Mutational analysis of a minibinder against a Lentzea xinjiangensis anti-anti-sigma factor

The binder covered a largely helical surface of the anti-anti-sigma factor from Lentzea xinjiangensis, where leucine, valine and alanine side chains lay among polar residues and adjoining loops. The starting design was a helical minibinder of 74 residues. All structures and effects described here came from computation, and none was measured experimentally.

Target sequence: MPCLLELAESERMTLRGCDSTTASQRMLRVRSSRPEPTRTIVELIGEVDMSTTCDLAAQLHTHLEESRRLVIDMSKLRFLSASGLNVLVAASNDARERGVPLSLKGGDVVQHVFEVAGLRAYFDFVDG

Starting binder sequence: SRAARLNRKVKDVSKGAIREMLRQMGSREDRIQNAKDFLKLQYKIAKDPEAKEEIRERARKIIKLLKEILKELQ

This is the structural model for those sequences.
């Protein structure tokens, strides 16, 4: 249940005093790997919310500068806020300007969020 | 039947899905802020000339639903 506490953008939801309990784990971990010389995978683990979006945006920018092809893997992401979606849209625009192919990977839950938000077709989703 | 399926998706299922997604985001105040952020994003999509018309039309329908949900959240 901790992964469903809705803590991302809800600093105010943490009720001014409950936030420390909900932040007991690192809310977002970003791990990168390069399985091939021209392809970088950036794995997002945990929750993307207003408290983590600035760090995420900065890291995605760095990877877009350094990569010839980028995959953002959200298969282990437990939560994705509207602010996180905005970061992903901005990253897509940045990738387009740089000529870096960008793909998203996510499980059914994440893909459902994109479908509900009307963004499923706006991005290139991959299965593997 | 195709028109009926599309209408149901936009009106009942899609609104319920948006509401549930927002509910998972936290408090009523957080849901209000996320709904406003979704609305802002959908306006950007609806006006994006590089987006397919189907995507723009869906964005406009989602805008309508988000405005209704925002009124409910107050």
């Amino acid at each position: 249940m901790p992964c469903l506490l809705e803590l991302a953008e809800s600093e105010r939801m943490t009720l001014r005093g409950c936030d420390s309990t909900t932040a007991s784990q690192r809310m977002l971990r970003v791990r990168s790997s390069r399985p091939e010389p021209t392809r970088t995978i950036v794995e997002l683990i945990g929750e993307v919310d207003m408290s983590t979006t600035c760090d995420l945006a900065a890291q995605l920018h760095t990877h877009l500068e350094e990569s010839r092809r980028l995959v953002i893997d959200m298969s282990k992401l437990r939560f994705l806020s509207a602010s996180g979606l905005n970061v992903l849209v901005a990253a897509s625009n940045d990738a387009r300007e740089r000529g870096v192919p960008l793909s998203l990977k996510g499980g059914d839950v994440v893909q459902h969020v994109f479908e509900v938000a009307g963004l499923r077709a706006y991005f290139d989703f991959v299965d593997g | 039947s195709r028109a009926a399926r599309l209408n149901r998706k936009v009106k009942d299922v899609s609104k319920g899905a948006i509401r549930e997604m927002l509910r998972q985001m936290g408090s009523r105040e957080d849901r209000i802020q996320n709904a406003k952020d979704f609305l802002k994003l959908q306006y950007k999509i609806a006006k994006d000339p590089e987006a397919k018309e189907e995507i723009r039309e869906r964005a406009r329908k989602i805008i309508k639903l988000l405005k209704e949900i925002l009124k409910e959240l107050q």

In the starting model, binder helix 2 lay against target Val113, Val116, Phe79 and Ser81. Helix 3 crossed target Ala82, Leu85, Val89, Ala117 and Leu119, while helix 4 met target Ala117, Gly118 and Ala121. In each round, a script introduced mutations into the best binder so far, termed the template, and the variant was compared with it.

In round 1, M21S and R23K gave a variant predicted to bind worse than the starting template. In binder helix 2, Met21 had rested on target Val113 and Val116, whereas Arg23 had no stable contact. The variant could not be placed reliably on the target. Serine would be a small, polar cover for two valines, although its effect was not tested separately.

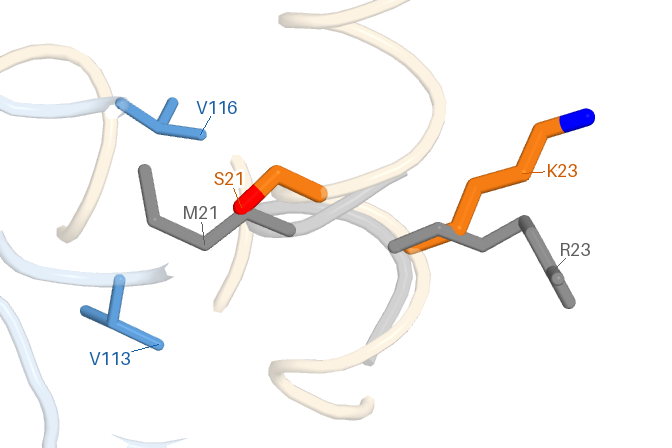
M21S and R23K overlaid on the template pose near target Val113 and Val116, with old side chains in gray, new ones in orange and target residues in blue. Only one of the repeated predictions is pictured each time, with dashes for its possible hydrogen bonds; some don't hold up in repeat predictions, and the text doesn't count them.

Round 2 combined A17V, Q24F, E29W and I45A, and predicted binding was weaker. Binder Ala17 had touched target Val116, Gln24 had grazed target Phe79, and Ile45 had lain against target Leu119; the binder's loop residue Glu29 had no regular partner. No dependable complex emerged. Crowding at position 17 or lost nonpolar surface at position 45 may have contributed.

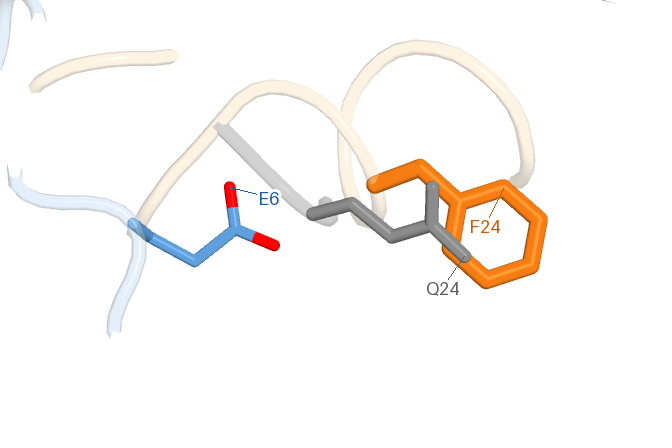
Q24F overlaid on the template pose, with target Glu6.

With D30L, N34I, Q42F and R58E in round 3, computed binding went down. Binder Asn34 and Gln42, both in helix 3, had formed hydrogen bonds to the target backbone at Ala82 and Ala117, respectively. Binder Arg58 had leaned on target Gly118, and the binder's Asp30 had no lasting contact. Isoleucine and phenylalanine side chains cannot make those bonds, but the variant's placement was uncertain and the cause remained unresolved.

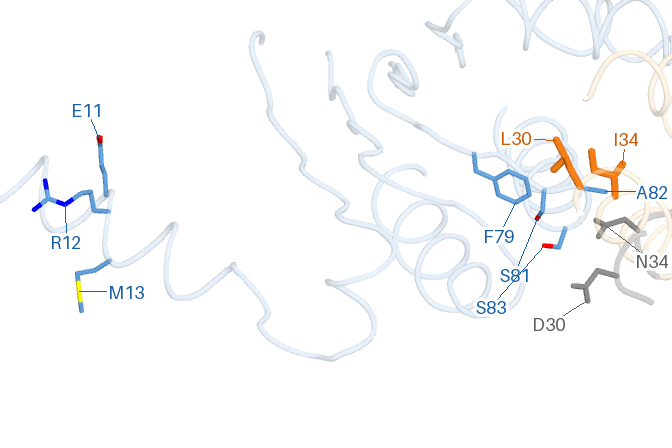
N34I and D30L, with target residues including Phe79, Ser81, Ala82 and Ser83.

Round 4 introduced L41M and I55V, which left predicted binding essentially unchanged. In binder helix 3, Leu41 had contacted target Leu85 and Val89, whereas methionine reached target Ala82, Leu85 and Asn86. Shortening binder Ile55 in helix 4 coincided with loss of its contact with target Ala121. The binder also shifted, bringing its Arg5 to target Asp124 and its Lys11 to target Glu115, but placing its Arg8 near the similarly charged target Arg120. Gains and losses may have cancelled, and the starting design remained the template.

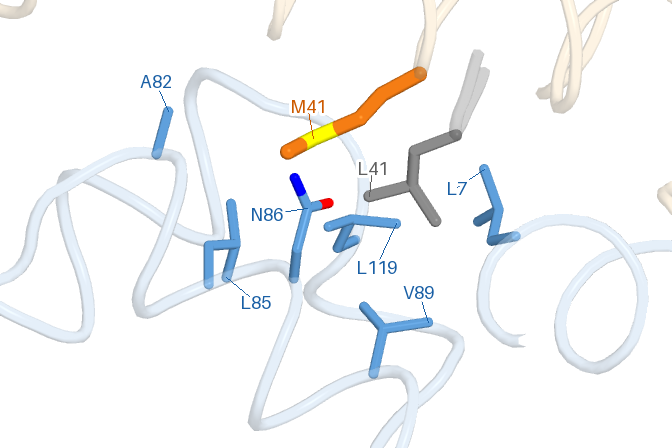
L41M, with target residues including Ala82, Leu85, Asn86 and Val89.

In round 5, the single mutation N34S made predicted binding far stronger. Binder Asn34 had sat against target Ala82 and bonded to its backbone, while serine only brushed that residue. Elsewhere, binder Arg28 gained a salt bridge to target Glu47 and a contact with target Phe79, and binder Glu29 gained a hydrogen bond to the backbone of target Met50. The smaller side chain may have let the end of helix 2 and the following loop settle against the target, more than repaying the lost bond. This variant became the template.

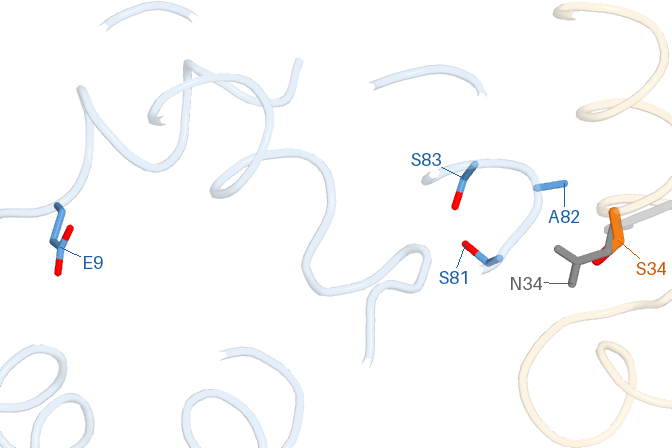
N34S, with target Glu9, Ser81, Ala82 and Ser83.

Round 6 tested M21I, F38V, E50L and A51H, and computed binding fell sharply. Binder Met21 had covered target Val113 and Val116, and binder Phe38 had spanned target Ala82, Leu85 and Ala117. In the binder loop after helix 3, Glu50 had skimmed target Arg96 and Ala51 had met target Tyr122. The variant had no well-defined binding mode. The branched isoleucine and valine may have lacked the reach of their predecessors, or histidine may have crowded the tyrosine.

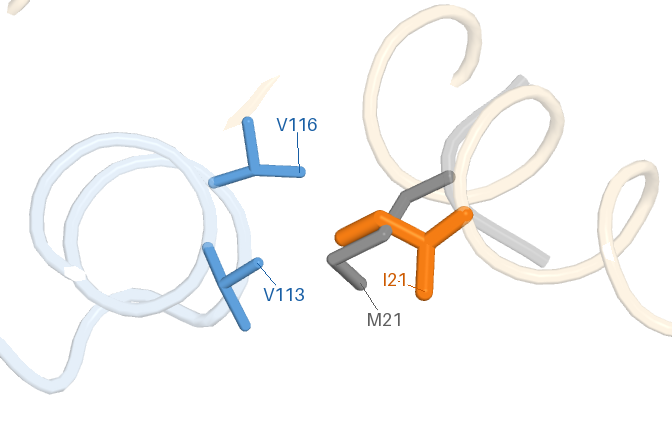
M21I overlaid on the template pose, with target Val113 and Val116.

The round 7 variant, carrying R28L, D37S, I45F and E50T, was predicted to bind far worse. Leucine could not retain the salt bridge from binder Arg28 to target Glu47. Binder Asp37 had contacted target Ala82, Ser83 and Asn86, binder Ile45 had fitted against target Leu119 and Tyr122, and binder Glu50 had made only marginal contact. Lost charge pairing and excess bulk at position 45 were plausible causes, but no trustworthy structure was obtained to distinguish them.

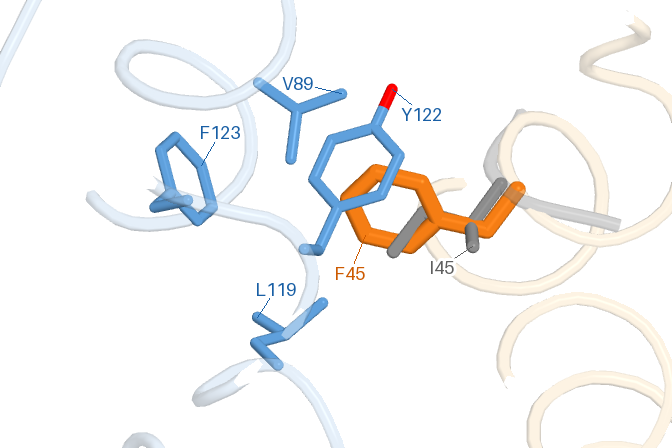
I45F overlaid on the template pose, with target Val89, Leu119, Tyr122 and Phe123.

In round 8, A17V, E29A, Q33E and F38S greatly reduced predicted binding. These mutations enlarged the residue facing target Val116, truncated the glutamate that engaged target Met50, and added a charge at the edge of that methionine. They also replaced binder Phe38 with a small polar residue, which probably suited the nonpolar patch around target Leu85 poorly. The new contacts could not be modelled with confidence.

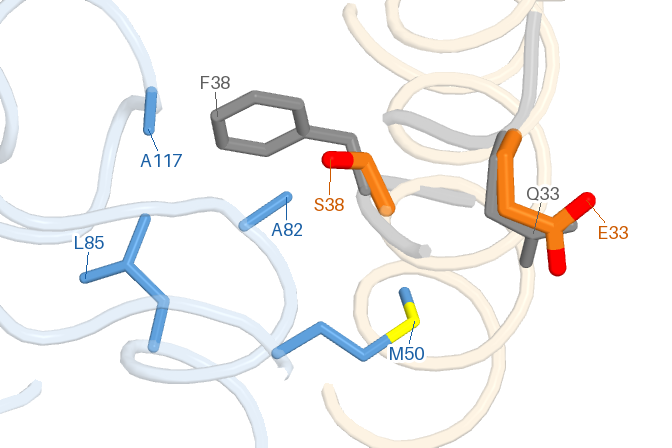
F38S and Q33E overlaid on the template pose, with target Met50, Ala82, Leu85 and Ala117.

Round 9 made the mutation D12E, and predicted binding improved. This binder loop position had no persistent contact with the target as either aspartate or glutamate, so the contacts did not explain the gain. The mutation was carried forward with N34S.

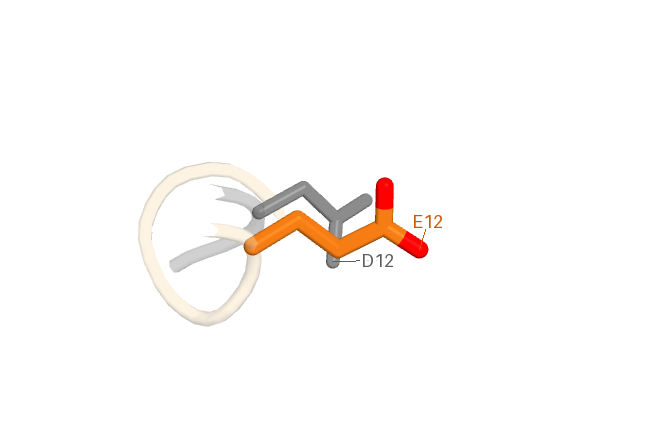
D12E, with no target residue near enough to be drawn.

E50N and I55V followed in round 10, and computed binding went up. Binder Asn50 kept the contact that glutamate had made with target Arg96, and binder Val55, like isoleucine, lay against target Ala121 and Tyr122. Binder Ile62 gained a contact with target Ala117, while binder Asp37 lost its packing on target Ala82 and its bond to target Asn86, and binder Leu41 parted from target Leu119. Helix 4 may have seated somewhat differently. Neither mutation was isolated, and I55V had earlier been part of a neutral pair. Both entered the template.

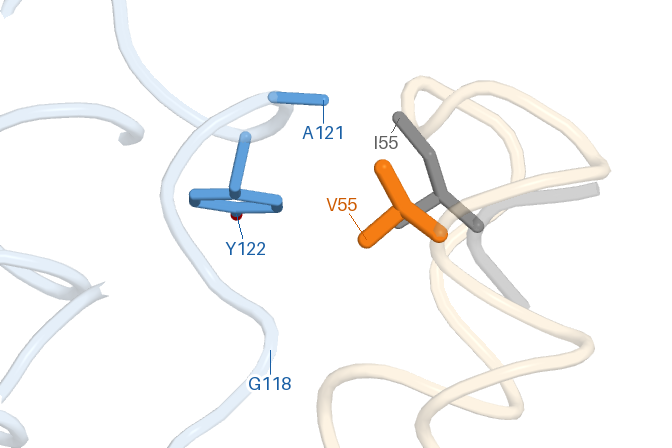
I55V, with target Gly118, Ala121 and Tyr122.

Round 11 brought together I18L, F38L, Q42M and I45V, and the variant was predicted to bind better. Binder Leu18 stayed on target Val116, whereas binder Leu38 only grazed target Ala82 and Leu85, against which phenylalanine had packed. At binder position 42, a hydrogen bond to the backbone of target Ala117 gave way to methionine lying on target Leu119. Binder Val45 retained target Leu119 and Tyr122 but no longer reached target Val89. Aliphatic side chains of moderate size may together have matched this nonpolar surface better, and all four were kept.

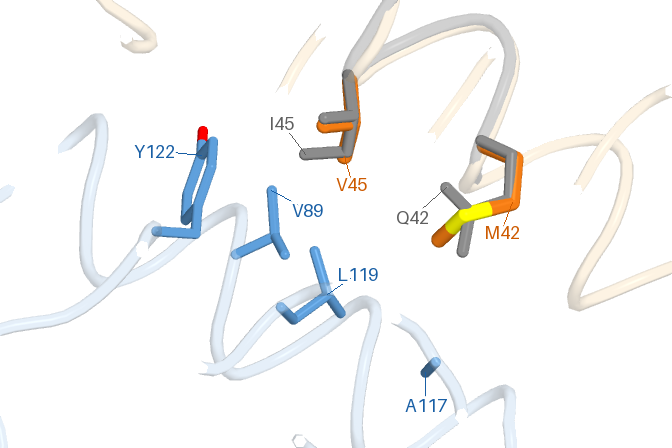
I45V and Q42M, with target Val89, Ala117, Leu119 and Tyr122.

After R60L in round 12, predicted binding was about the same. Neither arginine nor leucine at this site in binder helix 4 engaged the target consistently, which probably explained why removing the charge mattered little. The mutation was not retained.

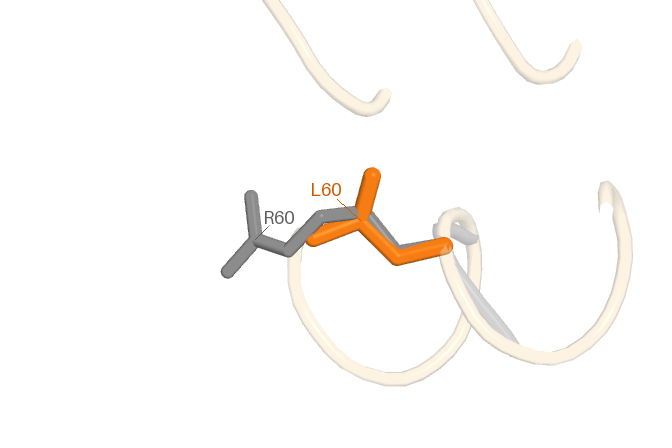
R60L, with no target residue within drawing range.

In round 13, L41Y alone made predicted binding much weaker. Binder Leu41 had nestled against Leu85, Asn86 and Val89 on a target helix, and the tyrosine variant found no convincing position on the target. Because flexible methionine had been tolerated in round 4, the likeliest inference was that a rigid ring with a polar tip did not fit there.

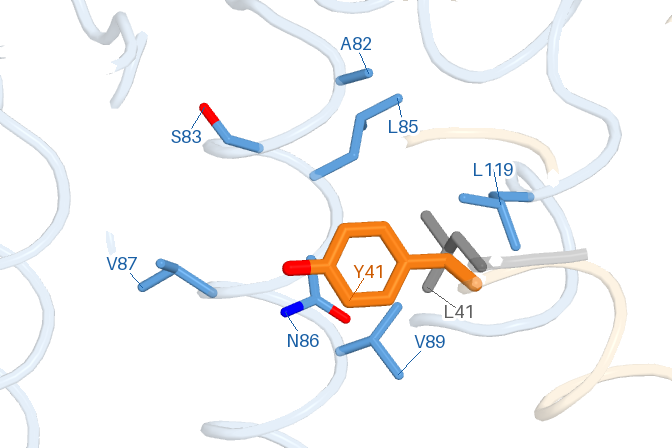
L41Y overlaid on the template pose, with target residues including Leu85, Asn86, Val89 and Leu119.

Round 14 comprised A17L, M21L, R28F and D37F, and computed binding dropped steeply. The two leucines preserved the contacts of binder helix 2 with target Val113 and Val116. Binder Phe28 lost the arginine's salt bridge to target Glu47 and its contact with target Phe79, although it also removed a positive charge near target Arg26. Binder Phe37 reached target Met13 and Met50, where aspartate had only skimmed target Ala82. Binder Glu29 stopped packing against target Met50, and binder Arg58 gained a bond to the backbone of target Glu115. The losses at binder positions 28 and 29 may have outweighed the new contacts.

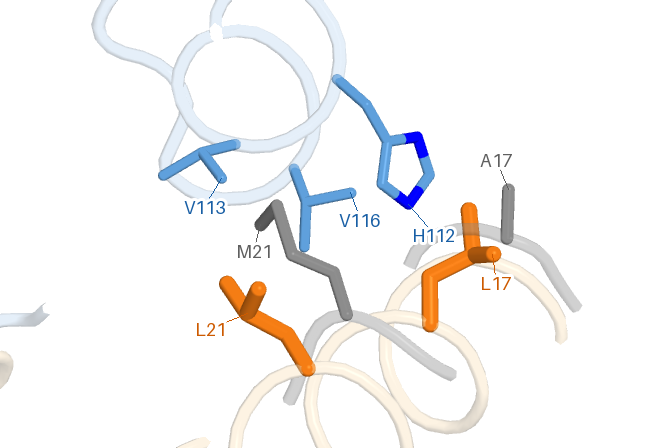
M21L and A17L, with target His112, Val113 and Val116.

P49E, in round 15, produced no appreciable change in predicted binding. This binder loop residue had no steady partner on the target before or after mutation, and the template was left as it was.

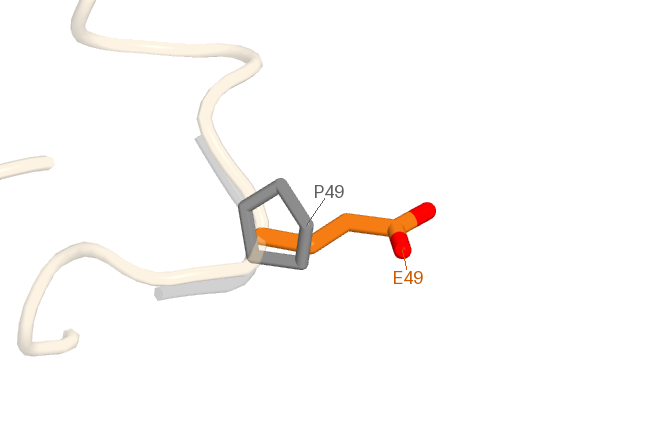
P49E, with no target residue close enough to show.

Round 16 paired K44H with D48Q, and predicted binding was reduced. Binder Lys44 in helix 3 had hydrogen-bonded to target Asn86, and binder Asp48 in the next loop to target Tyr122. Both replacements bonded to target Asn93 instead. Two separate anchor points may have held the binder better than a shared one, and the mutations were discarded.

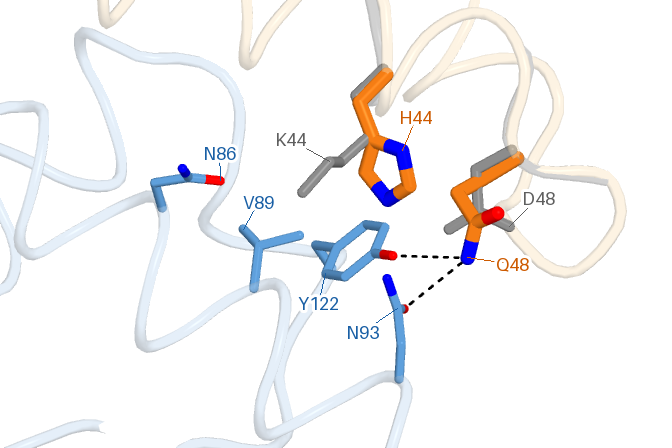
D48Q and K44H, with target Asn86, Val89, Asn93 and Tyr122.

The best design overall was the template from round 11, which carried D12E, I18L, N34S, F38L, Q42M, I45V, E50N and I55V. It was predicted to bind far better than the starting design, and its interface was modelled with confidence.

Final binder sequence: SRAARLNRKVKEVSKGALREMLRQMGSREDRIQSAKDLLKLMYKVAKDPNAKEEVRERARKIIKLLKEILKELQ

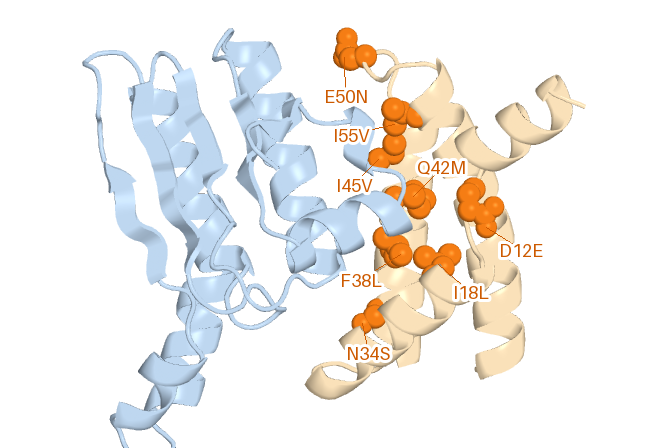
The final complex, with the target in pale blue, the binder in pale orange and side chains that differ from the start as orange spheres.

Taken together, the predictions favored an aliphatic binder face with polar anchors at its edges. Binder Ala17, Leu18 and Met21 covered the target's Val113 and Val116 patch, and binder Leu41 fitted against target Leu85 and Val89. Binder Met42, Val45, Ala51 and Val55 covered the target's Leu119, Ala121 and Tyr122 patch. A small serine at binder position 34 gave the clearest single gain. Around this core, the favored design paired binder Arg28 and Arg58 with target Glu47 and Glu115, and hydrogen-bonded binder Glu29, Lys44 and Asp48 to the target's Met50 backbone, Asn86 and Tyr122, respectively.

The predictions most clearly disfavored tyrosine at binder position 41. On the weaker evidence of combined mutations, they also argued against enlarging binder Ala17, replacing Met21 or Arg28, shrinking position 38 below leucine, placing alanine or phenylalanine at position 45, or changing Lys44 and Asp48 together.